# Substitutions in a minibinder against a Percomorphaceae phosphotransferase

The site on this phosphotransferase from Percomorphaceae poses a problem of mixed chemistry: its mostly helical surface sets hydrophobic side chains beside arginines and acidic residues. A binder has to cover the nonpolar parts without stripping water from charges that it leaves unpaired.

Target sequence: MISGMYLGEIVRLLLVRMAQDGLLFQGQVSDQLQTPGAFTTSFISEVEEEGSGPQHTERILTGLSLRWSAVDLRAVCLVCDAVSSRAARLCAAALAAVANRIRTNRGLQQFQTTVAVDGTVYKKHPNFKAELQDVVQDLAPQCTLDFLVSVDGSGKGAAMVTAVAQRNAAQSHLIDDEEDEDQDQN

Starting minibinder, 64 residues: MSEYEILFELAKKLRKAKSPESILIVIIGLYEFKAETKNPKIKRIIERLIDIAWEKFKEARKKQ

In silico complex, binder last:
């Protein structure tokens, strides 16, 4: 299961180690940065928000009692991007594999379904959403996955609506295949 | 696949990673695996690989 809860903690661990090694914050490791959970997954979305300057990153790092330079701001963005992109690619690969399997098992030329996703990163992170969708399209080109953010985390009913619509499209293709006879001979 | 086979694959990916970005991706996977495993021997091996990977990351950054 891909959970947004761990992504912020992974970023925190990376930043702590980079700071300890002198790569960030002139080697400063604040007490707040060393606190588990202090870098929340929602901070990743704020750092990577499209179209904004670094003001969100500056506020987050200042709130963690860290002295940052312009180079540090870019490095934090790099770390957030790496964590988010890796998570999106792994999620996409898993979803594409399941979708391709369902399509093949049902004998369909096209398959469309709804996937419920839980997590702050997907809701608030346009780069994660876009990369997830792009990688799924590359790995499962005959499948369409409509993503629904679940507030309950249930996810139980979302796929059923899409499956009905997809059956109608497959029946159209079957009719076209049987229109002409035959052929041939020898 | 056993957790030792996962470690072997991560170590192989680390050996092949040359750019700071590719090394960072391996480091992320090592932290994720460390959080997931309940085997203390595996955790200790992961910690050693993390240290090796950060040294490799620092060396790759210097070459840029």
């Amino acid at each position: 299961m891909i959970s947004g809860m761990y992504l912020g903690e992974i970023v925190r661990l990376l930043l702590v180690r980079m700071a300890q090694d002198g790569l960030l914050f002139q080697g400063q490791v604040s007490d707040q940065l060393q606190t588990p959970g202090a870098f929340t997954t929602s901070f990743i979305s704020e750092v990577e928000e499209e179209g904004s300057g670094p003001q969100h990153t500056e506020r987050i790092l200042t709130g963690l009692s860290l002295r940052w330079s312009a180079v540090d701001l870019r490095a934090v963005c790099l770390v957030c991007d790496a964590v988010s992109s890796r998570a999106a690619r792994l999620c996409a690969a898993a979803l594409a594999a399941v979708a391709n399997r369902i399509r093949t098992n049902r004998g369909l030329q096209q398959f469309q379904t709804t996937v419920a996703v839980d997590g702050t990163v997907y809701k608030k992170h346009p780069n994660f959403k876009a990369e997830l969708q792009d990688v799924v399209q590359d790995l499962a080109p005959q499948c369409t996955l409509d993503f629904l953010v679940s507030v309950d985390g249930s996810g139980k009913g979302a796929a059923m609506v899409t499956a009905v619509a997809q059956r109608n499209a497959a029946q159209s293709h079957l009719i076209d295949d049987e229109e002409d006879e035959d052929q041939d001979q020898n | 696949m056993s957790e030792y086979e996962i470690l072997f694959e991560l170590a192989k990916k680390l050996r092949k990673a040359k750019s700071p970005e590719s090394i960072l991706i391996v480091i992320i996977g090592l932290y994720e695996f460390k959080a997931e495993t309940k085997n203390p021997k595996i955790k200790r091996i992961i910690e050693r690989l993390i240290d090796i990977a950060w040294e490799k990351f620092k060396e790759a950054r210097k070459k840029q």

At the start, binder helix 2 lays L24, I25, I28 and Y31 across a patch formed by target L13, L14, V79, A82, V83 and R86, while binder E32 pairs with target R86. On binder helix 3, W54 and F57 cover target L14, R17, M18 and L23, and binder D51 and K58 form salt bridges with target R17 and D21, respectively.

All structures and effects here come from computation, not from experiment. Each mutant is made from, and compared with, the best design so far, called the reference.

## 1. I25D and I50Q

The call for I25D with I50Q is that predicted binding is up. Binder I25 lies against target A82 and R86; the aspartate keeps the R86 contact and forms a salt bridge with target R89. Binder I50 only grazes target R17, and Q50 has no steady partner. Elsewhere, binder L24 and I28 lose their packing on target L14, as does F57 on target M18. An acid plausibly suits the neighboring arginines, but neither substitution is tested alone. Both are carried forward.

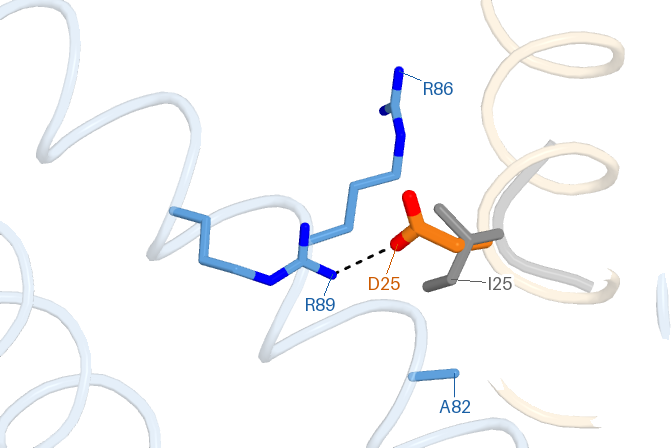
I25D near target A82, R86 and R89, with the old side chain gray, the new one orange and target residues blue. Each close-up shows one of several predicted models, with close polar atoms joined by dashes; a bond that most other predictions lack is treated as absent in the text.

## 2. A35L

As a variant of the reference, A35L is predicted to be a stronger binder. The alanine, on helix 2, makes no lasting contact, whereas leucine reaches target Y6, E9 and L13. The longer side chain probably buries surface that a methyl group leaves open. A35L joins I25D and I50Q in the reference.

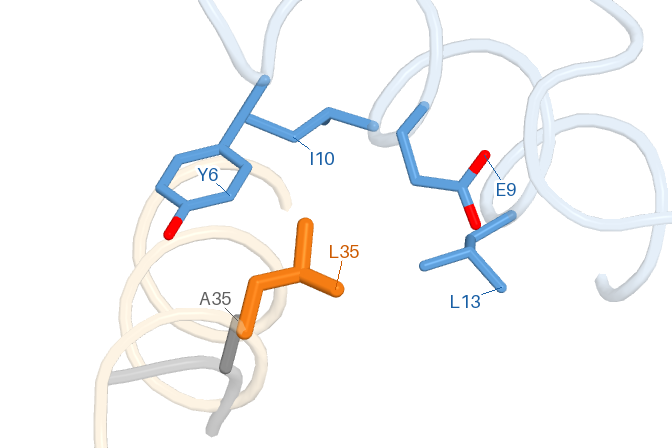
A35L with target Y6, E9, I10 and L13.

## 3. E36F and K58L

E36F with K58L is expected to give a far poorer binder than the reference. Binder E36 only skims target M1 and Y6, and F36 rests on target I10 and R86 in a different pose. L58 gives up the lysine's salt bridge with target D21 and its contact with target L23. Losing that charge pair may outweigh the new aromatic packing, though either substitution could be responsible.

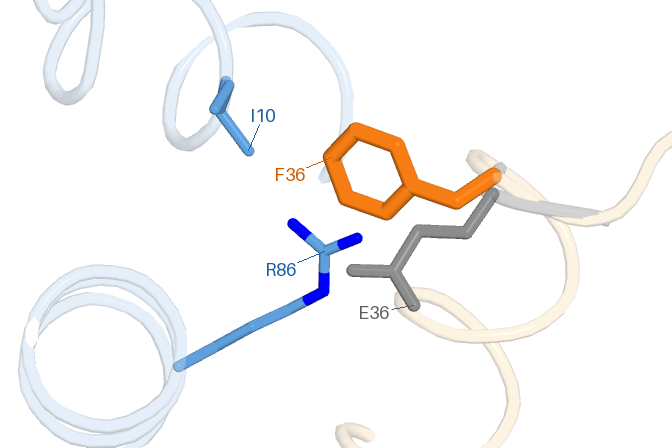
E36F with target I10 and R86, the old binder overlaid on the new pose.

## 4. I28S and I45E

If you make I28S and I45E, predicted binding goes down sharply. Binder I28 nestles against target A82, V83 and R86, but the binder now sits differently and serine merely brushes target L78. Position 45 has no steady contact before or after. Lost nonpolar packing at 28 is a reasonable explanation, although E45 could also disturb the binder's own fold.

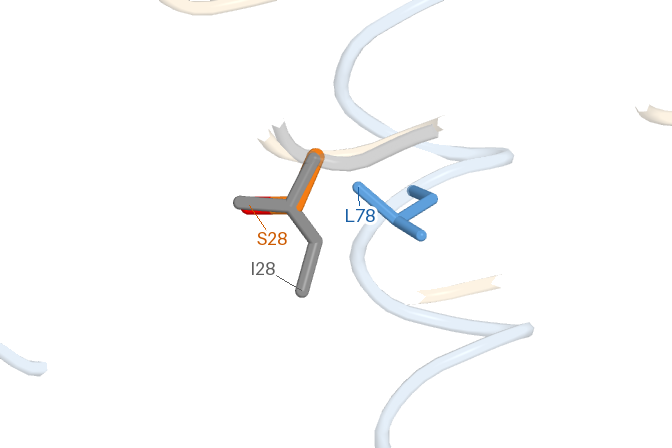
I28S with target L78, the old binder overlaid on the new pose.

## 5. I27E

If I27E is tested, it is expected to come out far behind the reference. Both side chains make only marginal contact with target L14, and binder L24 even regains its packing there, so the contacts do not explain the drop. A charge may simply be costly among the hydrophobic residues of helix 2.

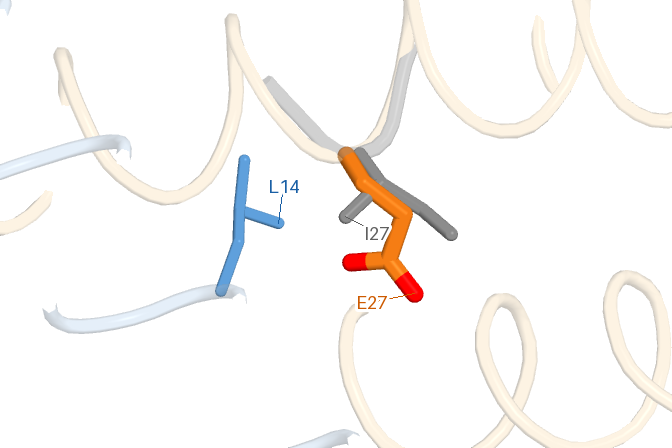
I27E beside target L14.

## 6. E36Y and R61E

With E36Y and R61E, the binder is predicted to bind much worse. Y36 finds no stable partner, while binder position 61 trades a glancing contact with target L23 for a salt bridge with target R74. That bridge belongs to a changed pose, so it cannot be read as an addition to the existing interface.

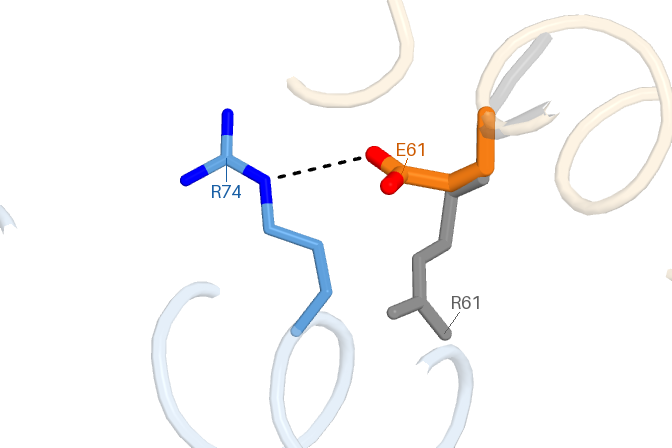
R61E with target R74, the old binder overlaid on the new pose.

## 7. Y31F and E36K

For Y31F with E36K, computed binding is far down. F31 keeps the tyrosine's contacts with target L13 and L14 and adds R17, and K36 settles against target Y6. However, binder K58 loses its salt bridge with target D21. The missing hydroxyl, the lost bridge or added positive charge near an arginine-rich surface could each contribute.

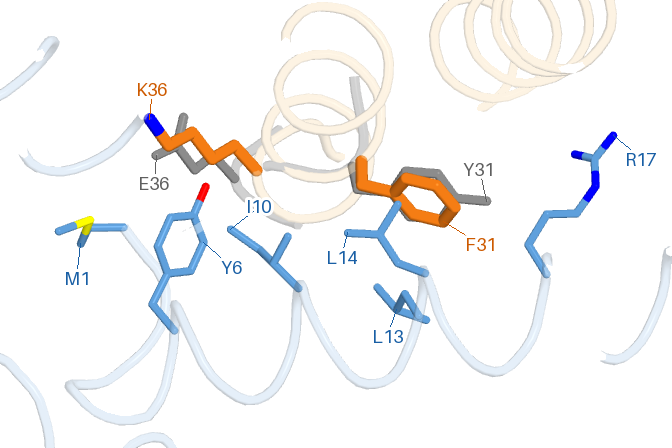
Y31F and E36K with target M1, Y6, I10, L13, L14 and R17.

## 8. Y31M and K58E

Relative to the reference, Y31M with K58E is modelled as a much weaker binder. Methionine still meets target L13 and L14, now with I10, and binder E21 and L24 gain packing around target L78 and V79. E58 stays against target L23 but cannot pair with target D21. Repulsion between these acids and loss of the tyrosine are both plausible costs.

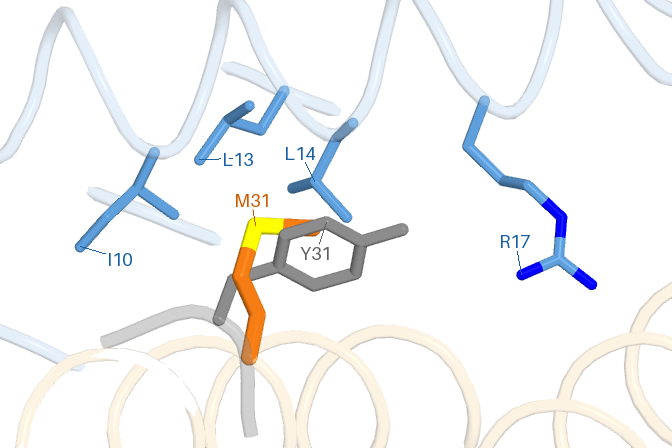
Y31M with target I10, L13, L14 and R17.

## 9. I28L and F57Y

I28L with F57Y gives, by prediction, a far poorer binder than the reference. Leucine retains target A82, V83 and R86 and adds L14, while binder E32 loses its packing on target I10. Position 57 goes from grazing target L23 to no steady contact. These modest changes do not readily account for so large a loss.

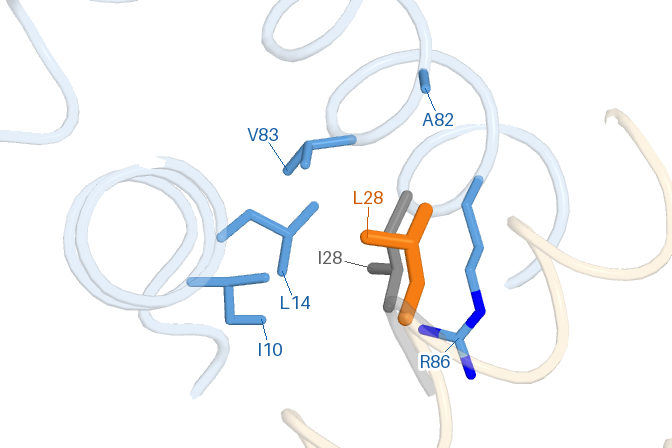
I28L with target I10, L14, A82, V83 and R86.

## 10. D51Q

If you make D51Q, computed binding falls steeply. The aspartate on helix 3 forms a salt bridge with target R17, which the neutral glutamine hardly reaches. As the only substitution, it points to this charge pair as an important anchor.

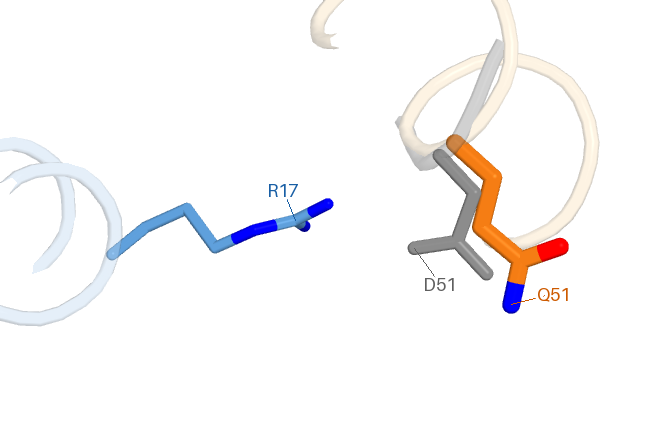
D51Q beside target R17.

## 11. E32K

If tested, E32K is expected to finish behind the reference. Lysine preserves the contact with target I10 but loses the salt bridge with target R86. Either side chain can apparently supply the packing, while only the acid complements the arginine.

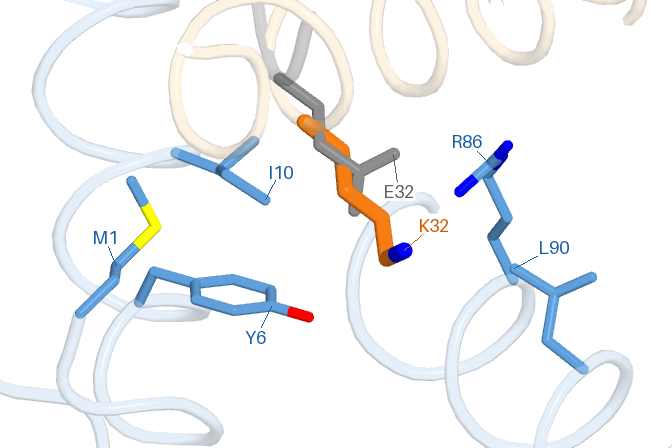
E32K with target M1, Y6, I10, R86 and L90.

## 12. L24H and D51Q

If L24H and D51Q are made, the binder is expected to bind far worse. In the reference, L24 rests on target A82 and D51 pairs with target R17. The mutant cannot be placed reliably, so its contacts are unknown. D51Q is already very costly alone, which leaves the histidine's share uncertain.

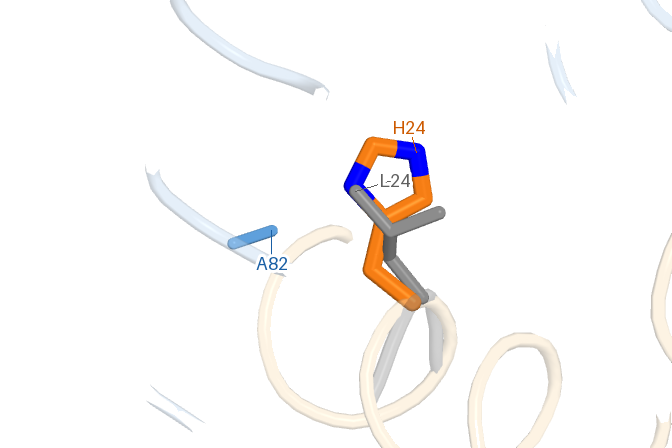
L24H with target A82, the mutant overlaid on the reference pose.

## 13. I28A and W54F

The call for I28A with W54F is that predicted binding is down. Alanine makes only faint contact with target I10, V83 and R86, whereas F54 still covers target L14, R17 and M18, as the tryptophan does. Binder E21 and L24 gain packing around target L78 and V79, but binder K58 loses its bridge to target D21. Both new side chains are smaller and may fill the interface less well.

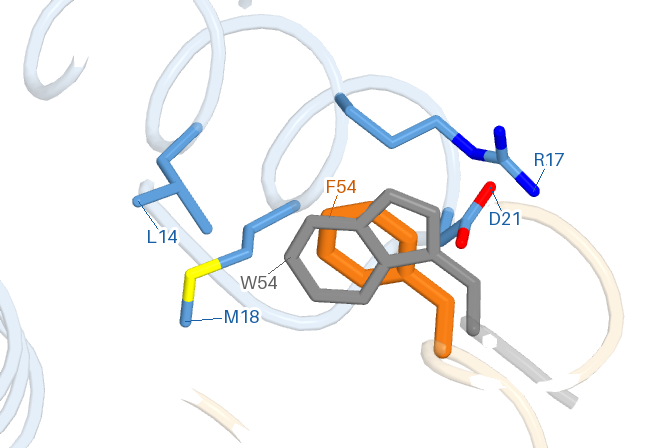
W54F with target L14, R17, M18 and D21.

## 14. I28Q and Y31E

As a variant of the reference, I28Q with Y31E is computed to be a much weaker binder. In an altered pose, Q28 hydrogen-bonds to target R74 and leans on target L78, while E31 contacts target D81 and hydrogen-bonds to target S85. Both have left their former partners, suggesting that this polar pair suits the hydrophobic patch poorly.

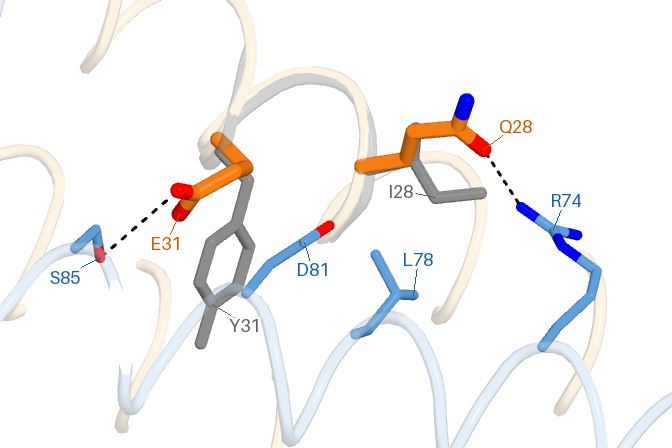
I28Q and Y31E with target R74, L78, D81 and S85, the old binder overlaid on the new pose.

## 15. Y31F

Y31F alone is predicted to make a far poorer binder than the reference. Either ring lies against target L13 and L14, so the contacts offer no explanation. The hydroxyl seems to matter despite having no identified partner, and its removal could be enough to explain mutant 7.

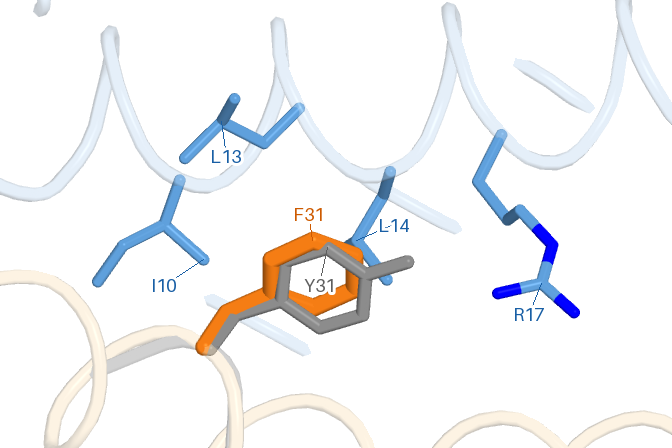
Y31F with target I10, L13, L14 and R17, the old binder overlaid on the new pose.

## 16. D51F and F57V

If you make D51F and F57V, modelled binding drops greatly, and no trustworthy placement emerges. Phenylalanine cannot reproduce the salt bridge from D51 to target R17, which fits the result for D51Q. Binder F57 only skims target L23 in the reference, but a cost from the valine cannot be excluded.

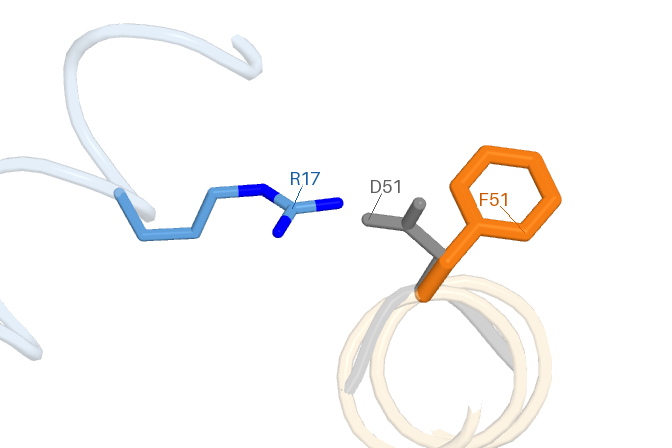
D51F with target R17, the mutant overlaid on the reference pose.

## 17. L24Q

If L24Q is tested, it is predicted to trail the reference by a wide margin. Binder L24 sits against target A82, whereas the mutant's position on the target is too uncertain to assign contacts. A polar amide is probably a poor replacement at this nonpolar spot.

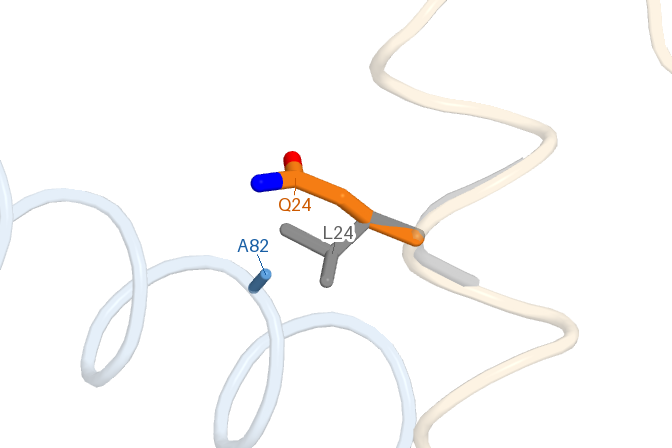
L24Q with target A82, the mutant overlaid on the reference pose.

## What this target wants from a binder

The best design is mutant 2, carrying I25D, I50Q and A35L. It is predicted to bind far better than the start, and its interface is modelled with confidence.

Final sequence: MSEYEILFELAKKLRKAKSPESILDVIIGLYEFKLETKNPKIKRIIERLQDIAWEKFKEARKKQ

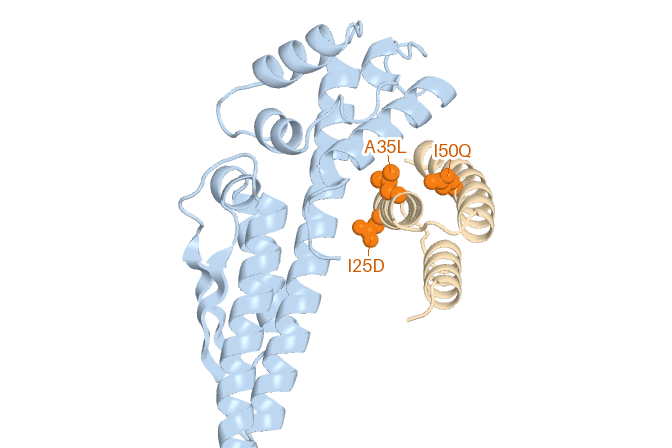
The whole final complex, with the target pale blue, the binder pale orange and side chains that differ from the start as orange spheres.

The predictions favor a hydrophobic center flanked by matched charges. On binder helix 2, that means leucine at 24 against target A82, isoleucine at 28 against target A82, V83 and R86, tyrosine at 31 over target L13 and L14, and leucine at 35 reaching target Y6, E9 and L13. On helix 3, W54 covers target L14, R17 and M18. Acids at binder 25, 32 and 51 meet target R89, R86 and R17, respectively, and binder K58 meets target D21. Single substitutions support the choices at 24, 31, 32, 35 and 51, while those at 25, 28, 54 and 58 rest on paired changes.

The predictions disfavor polar replacements at binder 24, 27 and 28, removal of the Y31 hydroxyl, and broken salt bridges. Extra contacts are no guarantee of improvement, particularly when they come with a changed pose or a lost charge pair.